A nanobody against a Nonomuraea SDR family oxidoreductase

The binder covered a surface made of one helix face, the strands and loops beside it, and the end of another helix, with acidic side chains scattered among small hydrophobic patches. The target was an SDR family NAD(P)-dependent oxidoreductase from Nonomuraea, possibly just one domain of it. All structures and outcomes here came from computer prediction, and none was measured in an experiment.

Target sequence: MTEAKTVALVTGANKGLGRETVRRLAGKGWQVFLAARDRGRGIEAADTLAGEGIEAEFVELDVTSDESVAAAVKAVAERVDRLDVLVNNAGVGGPLLDPADMDADTLPARCTR

Starting nanobody (VHH): EVQLVESGGGLVQPGGSLRLSCAASGFTFSFYFMSWVRQAPGKGLEWVSYISLTGRYTNYADSVKGRFTISRDNSKNTLYLQMNSLRAEDTASYYCARGFFSPSSKGVWGQGTLVTVSS

Structure prediction before any mutation:
């Protein structure tokens, strides 16, 4: 039996619901990527969680940019062999924000490929 | 090319001090928590210390707490371990590690630097 941790990535995770989701998943013993589009805010969020004893890995990700998504997929693939759970919590203004996407616990794992 | 290169090891007498350095390249250093781990001859890996992304938060194994200080300089992509009051049981190869997660993580480790504490 393998003892590998569940690996998750949470988008829009530098504050609010996304950051709380990172905290909860890490509390389950999962390996969690904290994804955010703003480097400064993302780094500060991961660092604040470290002060709480939570080791969240930062990934820069703008879900509205194909180039950013491709770079984030590459960055994650360099760090783990798989992504088990994608939590799409990115808050974007305008028509791409969908409350149903905010409630999803699991998304297609296409960014791990 | 992701690389971590440790330096600063050597032979030191009990009670002495050494400062280890780890030069990082090929990745965005400030995005990662960093760790020191060590391996005594013939033993398994032992976690020594962890530092948060900005350096603001640190943690230590009980065996080194109060004697070792981890720090980082993100402008120089360098991780440090100040080791004071060294003891014979601190003899080990010391490795700089990016992150410190389960077997599901692709570990990034340096080649290590040997610290020998002996009279």
């Amino acid at each position: 039996m393998t003892e590998a941790k569940t690996v998750a990535l949470v988008t829009g995770a530098n504050k609010g619901l996304g950051r709380e989701t990172v905290r909860r998943l890490a509390g389950k013993g999962w390996q969690v990527f904290l994804a955010a589009r703003d480097r400064g805010r993302g780094i500060e969020a991961a660092d604040t969680l470290a002060g709480e004893g939570i080791e969240a890995e930062f990934v820069e990700l703008d879900v509205t940019s194909d180039e950013s998504v491709a770079a984030a997929v590459k960055a994650v693939a360099e760090r783990v062999d798989r992504l088990d759970v994608l939590v799409n919590n990115a808050g974007v203004g305008g028509p791409l924000l969908d409350p149903a996407d905010m409630d999803a616990d699991t998304l297609p794992a296409r960014c791990t490929r | 090319e992701v690389q971590l290169v440790e330096s600063g090891g050597g032979l030191v007498q009990p009670g002495g001090s050494l400062r280890l350095s780890c030069a990082a390249s090929g990745f965005t250093f400030s995005f990662y928590f960093m760790s020191w781990v060590r391996q005594a001859p013939g033993k398994g890996l032992e976690w020594v210390s962890y530092i948060s992304l900005t350096g603001r938060y640190t943690n230590y194994a009980d065996s080194v707490k109060g004697r070792f200080t981890i720090s980082r300089d993100n402008s120089k992509n360098t991780l440090y371990l100040q080791m004071n009051s060294l003891r014979a049981e601190d003899t080990a190869s010391y490795y700089c590690a990016r992150g410190f997660f389960s077997p599901s993580s692709k570990g990034v480790w340096g080649q290590g630097t040997l610290v020998t504490v002996s009279s």

Numbering runs sequentially along each chain, without an antibody scheme. In the starting model, the binder's CDR2 gathered around target D47, with binder R56 forming salt bridges to target E44 and D47. CDR1 lay against target R39, I43, F58 and R79, while CDR3 reached target Q31, E55 and the stretch from A77 to D81. All substitutions were in the binder, and each trial was made from, and compared with, the best design so far.

Trial 1. F31->G in CDR1 was predicted to be severely damaging. The phenylalanine had rested against target R39, I43 and F58, and without it the nanobody could not be placed reliably. In this design, the ring may have supplied support that the remaining contacts could not replace.

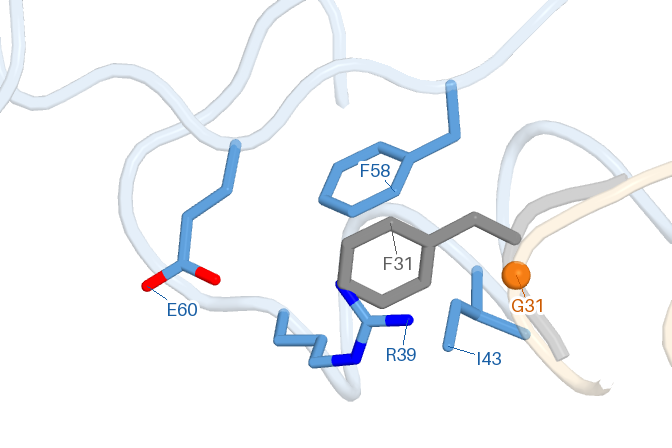
Binder F31->G beside target R39, I43, F58 and E60, with the old side chain gray, the new one orange and target residues blue. The close-ups each come from a single predicted structure, whose polar contacts are dashed; the text counts only contacts that most of the models share.

Trial 2. Y32->F + S104->Q was predicted to be advantageous. Binder residue 32 kept its contact with target R79 without the hydroxyl. In CDR3, S104 had only grazed the target, whereas Q104 lay against target K5 and V7 and hydrogen-bonded to Q31 and the backbones of K5 and D81. Binder F100, S102 and P103 also gained contacts. Glutamine's longer reach plausibly helped, although neither substitution was tested alone. Both were carried forward.

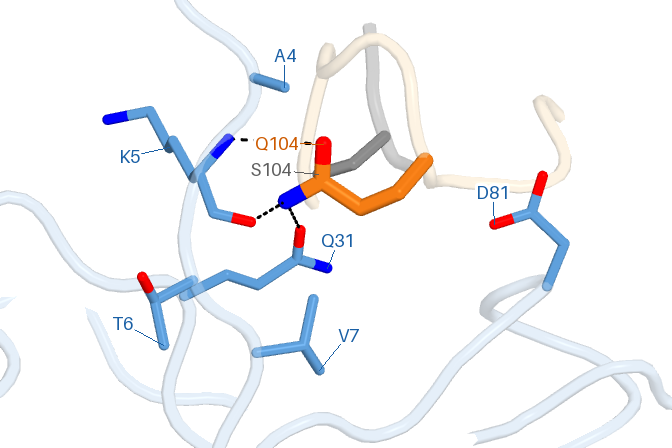
Binder S104->Q near target K5, V7, Q31 and D81.

Trial 3. For S30->K + F33->Y, the prediction was strongly damaging. Binder K30 made fuller contact with target I43 than serine had, while Y33 stayed against target E55 but lost E57. These modest changes did not explain so large a setback.

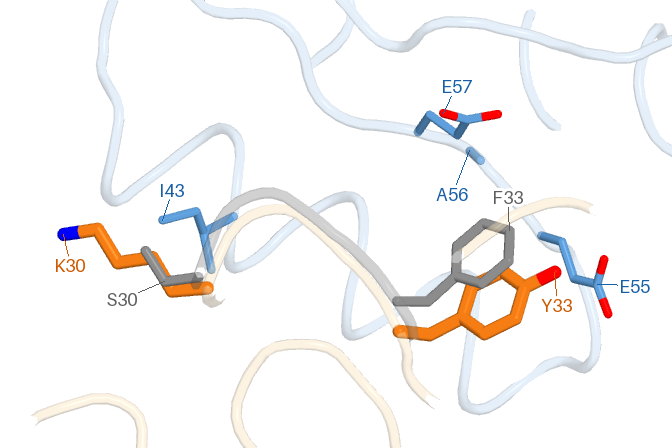
Binder S30->K + F33->Y with target I43, E55 and E57.

Trial 4. L53->N + T54->N in CDR2 was predicted to be highly damaging, and no dependable complex emerged. Binder L53 had covered target I43 and A46, both residues had hydrogen-bonded to target D47 through their backbones, and T54 had also done so through its side chain. Polar asparagine may be a poor substitute for leucine on this hydrophobic patch, though either change could have been responsible.

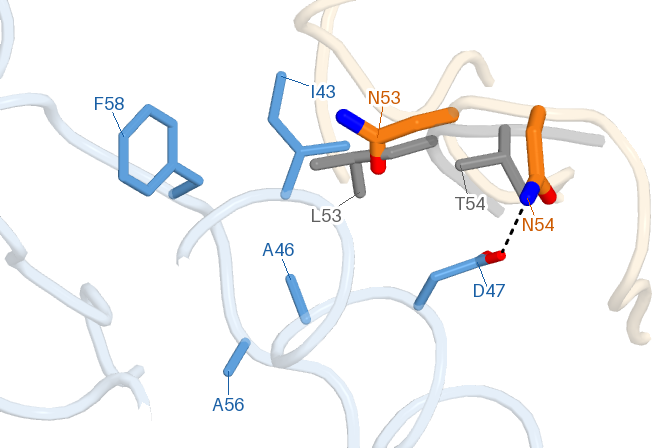
Binder L53->N + T54->N near target I43, A46 and D47.

Trial 5. P103->L was predicted to be damaging. The proline had sat against target E3 and A4, but leucine found no lasting partner. Binder S102 lost its hydrogen bond to target Q31 and binder Q104 lost its hold on target K5, although binder F33 gained contact with target A50. Proline's rigid ring probably shaped CDR3 so that its neighbours could reach the target.

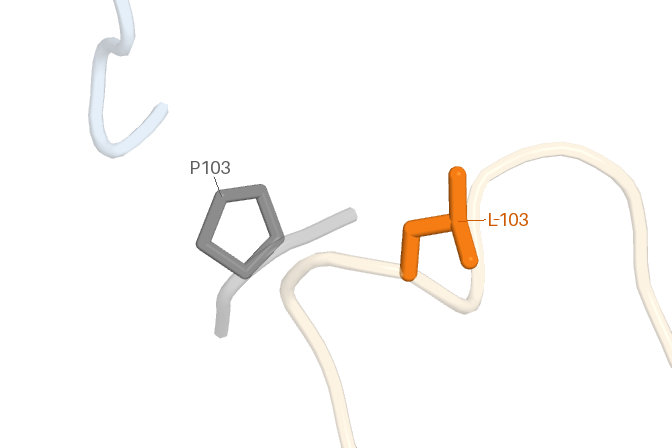
Binder P103->L, with the old binder laid onto the new pose and no target residue close enough to draw.

Trial 6. G99->R in CDR3 was predicted to be advantageous. Glycine had made no persistent contact, whereas arginine formed a salt bridge with target E55. Binder Y50 also gained a hydrogen bond to E55, binder F101 a backbone hydrogen bond to target K5, and binder F33 a contact with target A50. Binder F100 and Q104 lost interactions with target Q31. Pairing the acidic E55 with a long, positive side chain probably outweighed those losses, and R99 was kept.

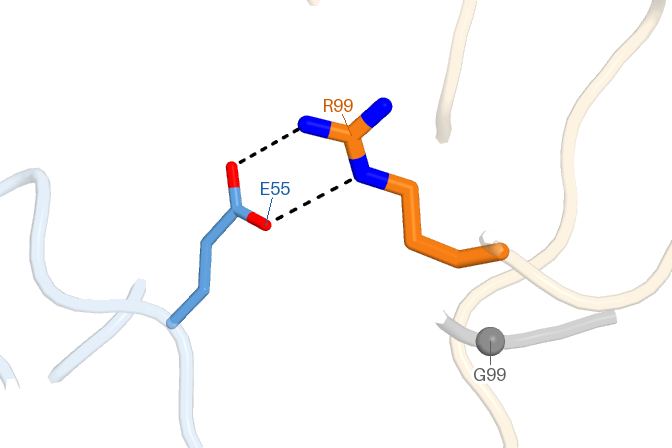
Binder G99->R beside target E55.

Trial 7. The prediction for F31->G + S105->D was advantageous. Binder residue 31 gave up its ring contacts with target R39, I43, F58 and E60 and instead made a backbone-to-backbone hydrogen bond with F58. Binder D105 preserved serine's hydrogen bond to target Q31 and added a salt bridge to target R79. Binder V2 and R98 engaged target E78 and binder F32 reached target E57, while binder L53 lost target A46.

Both substitutions were carried forward. Since F31->G alone had been predicted to be damaging in trial 1, its effect apparently depended on context. The stronger CDR3 anchoring now modelled may have made the ring dispensable, letting the CDR1 backbone approach the target strand.

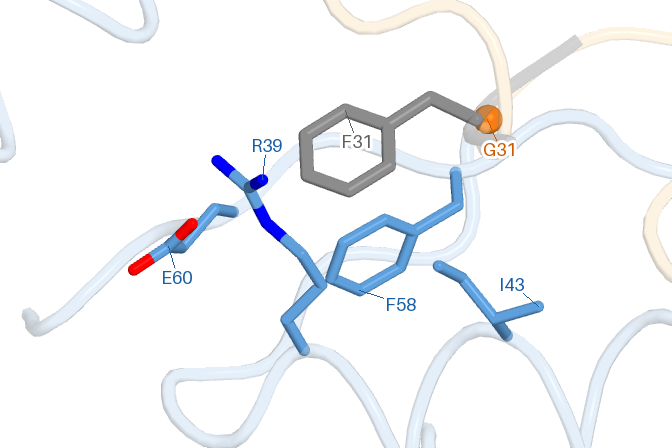
Binder F31->G with target R39, I43, F58 and E60.

Trial 8. F33->Y + F100->Y was predicted to be severely damaging, leaving the binding geometry uncertain. Binder F33 had lain against target A50 and E55, and binder F100 against target T2. Each substitution added only a hydroxyl, which can be costly if buried without a partner. Y33 had also featured in trial 3, casting suspicion on it without isolating it.

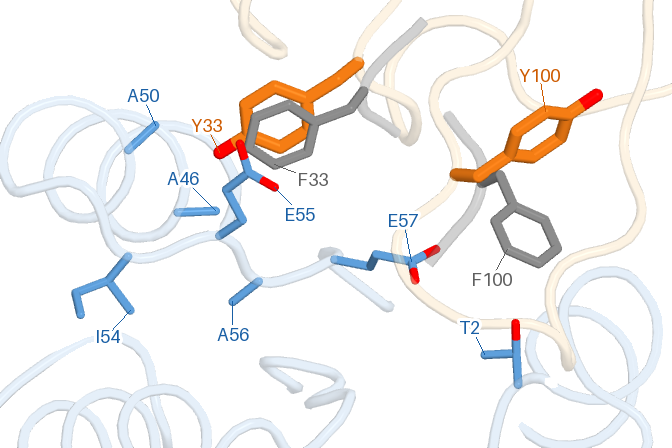
Binder F33->Y + F100->Y near target T2, A50 and E55.

Trial 9. A strongly damaging effect was predicted for L53->F + T54->R. No trustworthy arrangement replaced the one in which binder L53 touched target I43 and both residues hydrogen-bonded to target D47. Arginine might seem suited to this acidic helix, but larger side chains may have disturbed the close approach that backbone hydrogen bonds require.

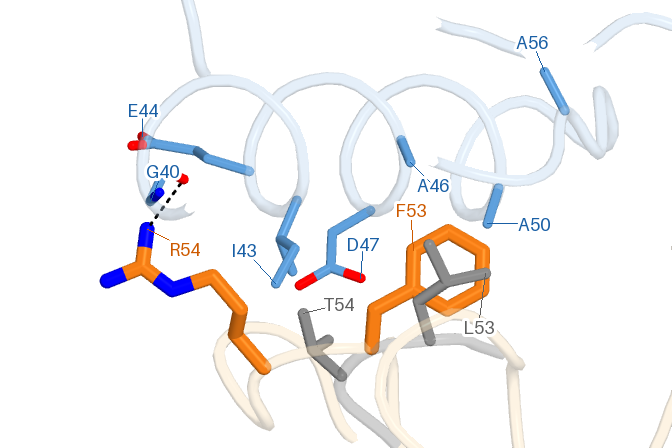
Binder L53->F + T54->R with target I43, E44 and D47.

Trial 10. F33->V + L53->P was predicted to be very damaging. Binder V33 lost target E55 and only brushed A50. Binder P53 touched target D47 but lost I43 and the backbone hydrogen bond, which proline, lacking an amide hydrogen, cannot donate. The bonds from binder G31 to target F58 and from binder Y50 to target E55 also disappeared, with Y50 turning to the backbone of target A50. Both substitutions plausibly contributed.

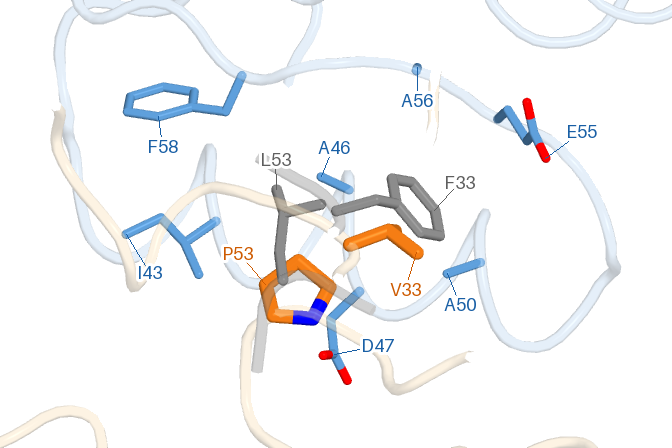
Binder F33->V + L53->P near target I43, D47, A50 and E55.

Trial 11. S30->D + Y57->F was predicted to be heavily damaging. Binder D30 gained a salt bridge to target R39 and fuller contact with I43, and binder F57 kept target A50 and G51 while adding D47. However, binder G31 lost its bond to target F58, binder F32 lost target E57, and binder D105 came near that like-charged glutamate. The local gains may have come at the expense of the wider fit.

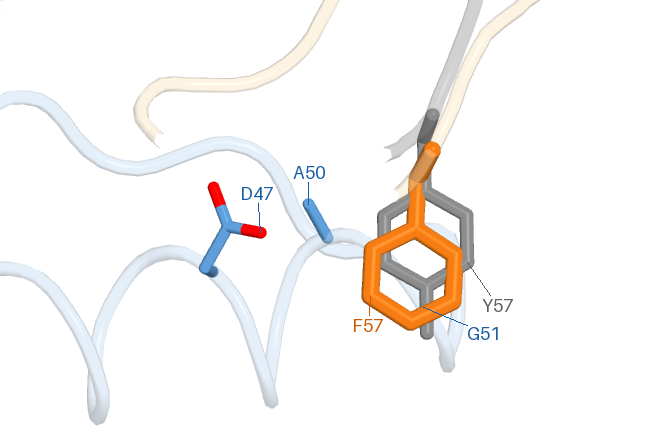
Binder Y57->F beside target D47, A50 and G51.

Trial 12. T54->S + S102->N came out as damaging in the prediction. Binder S54 retained threonine's interactions with target D47. Binder N102 kept serine's contacts with target K5 and Q31 and added a hydrogen bond to the K5 backbone. Meanwhile binder Q104 lost its own bond to that backbone and its contact with target V7, and binder Y50 lost its bond to target E55. N102 may simply have displaced a useful neighbour, though its effect was not separated from that of S54.

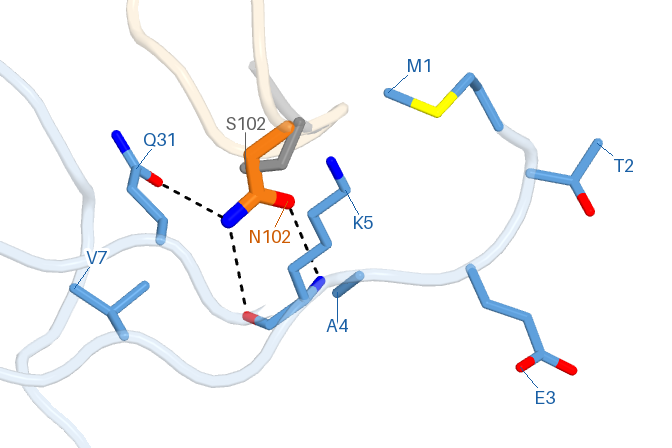
Binder S102->N among target A4, K5, V7 and Q31.

Trial 13. T28->K + F32->M was predicted to be strongly damaging. Binder K28 leaned on target R39, which threonine had scarcely reached, bringing positive groups together. Binder M32 kept target R79 but lost E57. Binder S30 gained a hydrogen bond to R39, but the bonds from binder Y50, R98 and R99 to target E55, E78 and R79, respectively, were lost. A flat ring may span E57 and R79 better than flexible methionine does.

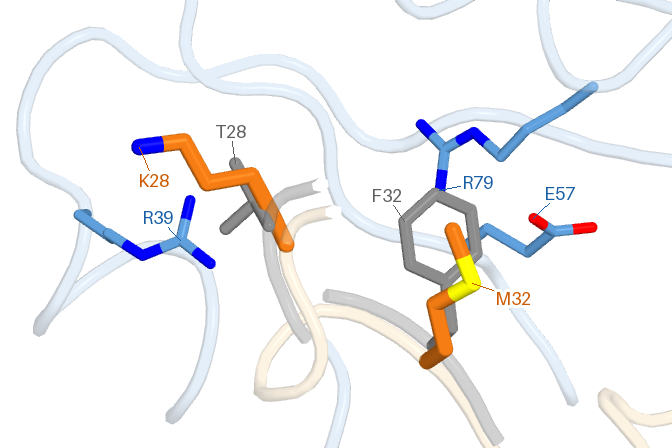
Binder T28->K + F32->M with target R39, E57 and R79.

Trial 14. With Y50->E + R99->F, the predicted effect was severely damaging, and the model settled on no credible complex. Binder Y50 had hydrogen-bonded to target E55, and binder R99 had formed a salt bridge with it. The pair removed both partners and put a negative charge nearby, probably repelling E55.

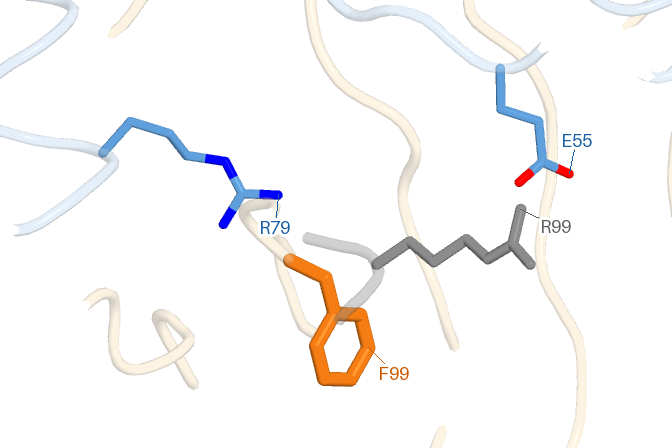
Binder R99->F near target E55 and R79, with the variant laid onto the earlier design's pose.

Trial 15. Y57->N + K106->V was predicted to be highly damaging, with no reliable placement. Binder Y57 had covered target A50 and G51. Binder K106 had run along target R79, V80 and D81, hydrogen-bonding to the backbones of A77 and R79. Asparagine lacks tyrosine's broad face and valine lacks lysine's reach and amino group, so either site could have suffered.

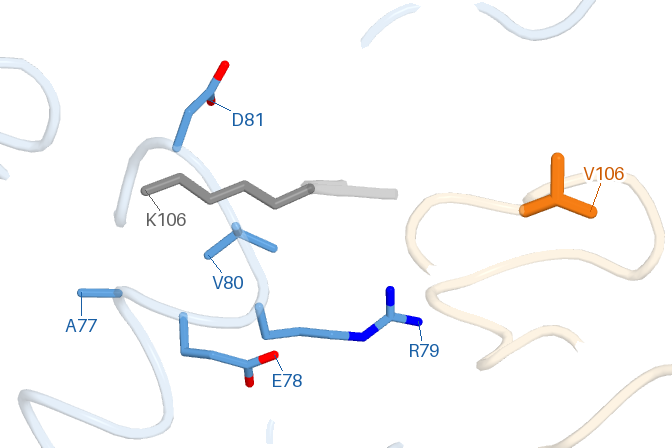
Binder K106->V near target A77, R79, V80 and D81, with the variant laid onto the earlier design's pose.

Trial 16. The prediction for Y57->L + K106->R was very damaging. The nanobody shifted, binder L57 held no consistent contact, and binder R106 only skimmed target E78 and R79. Binder F33, Y50 and F101 lost interactions as well. Keeping hydrophobicity at 57 and charge at 106 was not enough, suggesting that shape mattered at one or both.

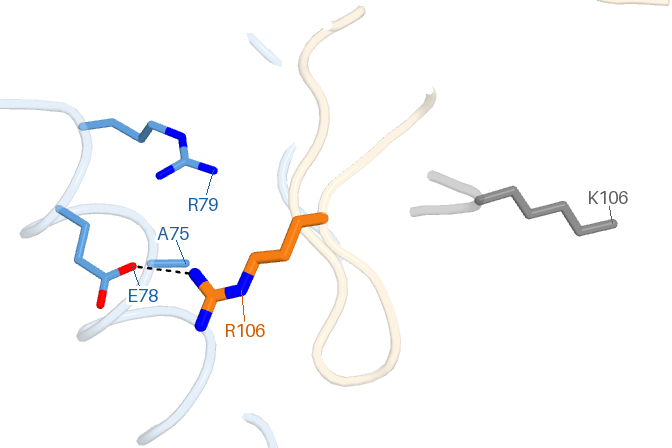
Binder K106->R near target E78 and R79, with the old binder laid onto the new pose.

Trial 17. L53->N + R98->N was predicted to be severely damaging and gave no convincing complex. It removed the leucine against target I43 and the arginine paired with target E78. Binder R98 had also sat close to the like-charged target R79, but any relief from that repulsion apparently failed to offset the losses.

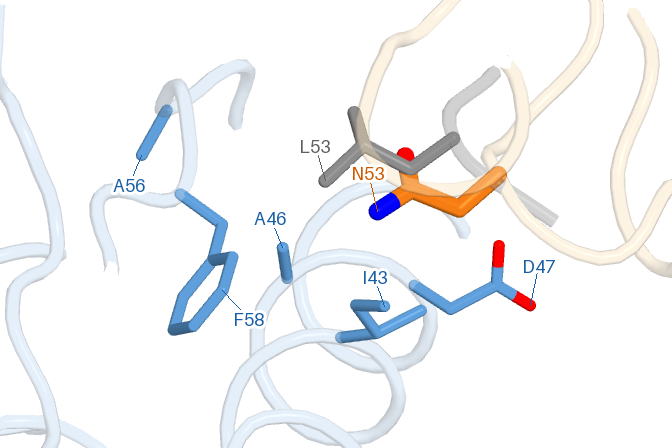
Binder L53->N with target I43, A46 and D47.

Trial 18. F101->E was predicted to be strongly damaging, and the nanobody's position became uncertain. The ring had lain against target Q31, E55 and E57, while its backbone hydrogen-bonded to target K5. Glutamate probably both sacrificed that broad contact and repelled the neighbouring acids.

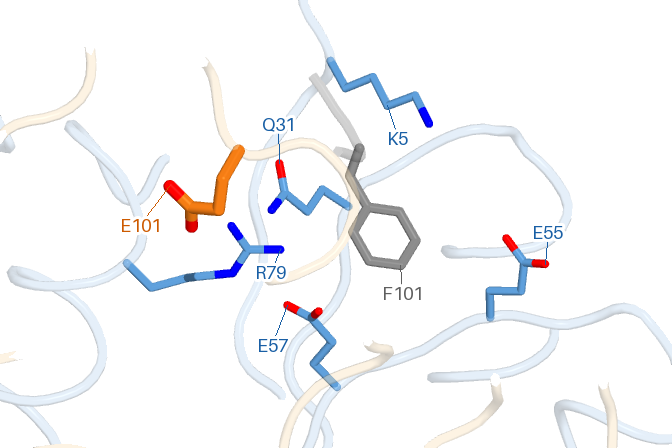
Binder F101->E near target K5, Q31, E55 and E57, with the variant laid onto the earlier design's pose.

The best design overall came from trial 7 and carried F31->G + Y32->F + G99->R + S104->Q + S105->D. Its predicted binding was far better than that of the start, and its interface was modelled with confidence.

Final nanobody: EVQLVESGGGLVQPGGSLRLSCAASGFTFSGFFMSWVRQAPGKGLEWVSYISLTGRYTNYADSVKGRFTISRDNSKNTLYLQMNSLRAEDTASYYCARRFFSPQDKGVWGQGTLVTVSS

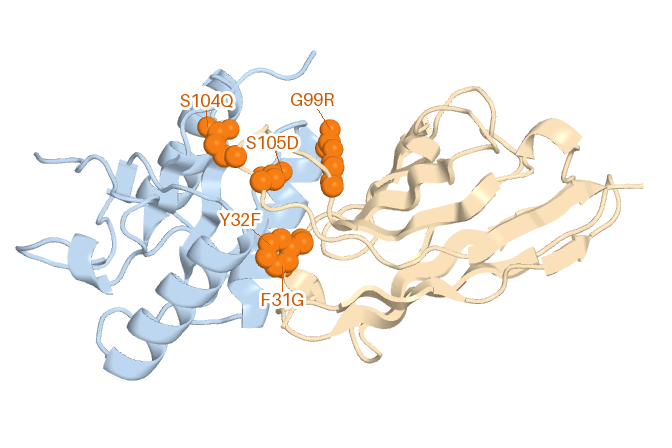
The whole final complex, with the target pale blue, the binder pale orange and side chains that differ from the start as orange spheres.

Against this target, the predictions favored complementary charges: binder R99, with Y50, at target E55; binder R56 at target E44 and D47; binder R98 at target E78; and binder D105 at target R79. In CDR3 they favored an aromatic ring at 101, proline at 103, a long polar glutamine at 104 and lysine at 106. CDR2 fitted the helix best with leucine at 53 against target I43, small hydroxyl-bearing residues at 52 and 54 bonding to target D47, and tyrosine at 57 over target A50 and G51. In CDR1, phenylalanines at 32 and 33 were favored, and glycine at 31 only with the remodelled CDR3.

The predictions argued against acids near target E55 and E57, proline or bulky replacements beside target D47, and new contacts that displace existing backbone hydrogen bonds. The clearest single-position evidence concerned binder 99, 101 and 103, while most other preferences rested on modelled contacts and paired substitutions.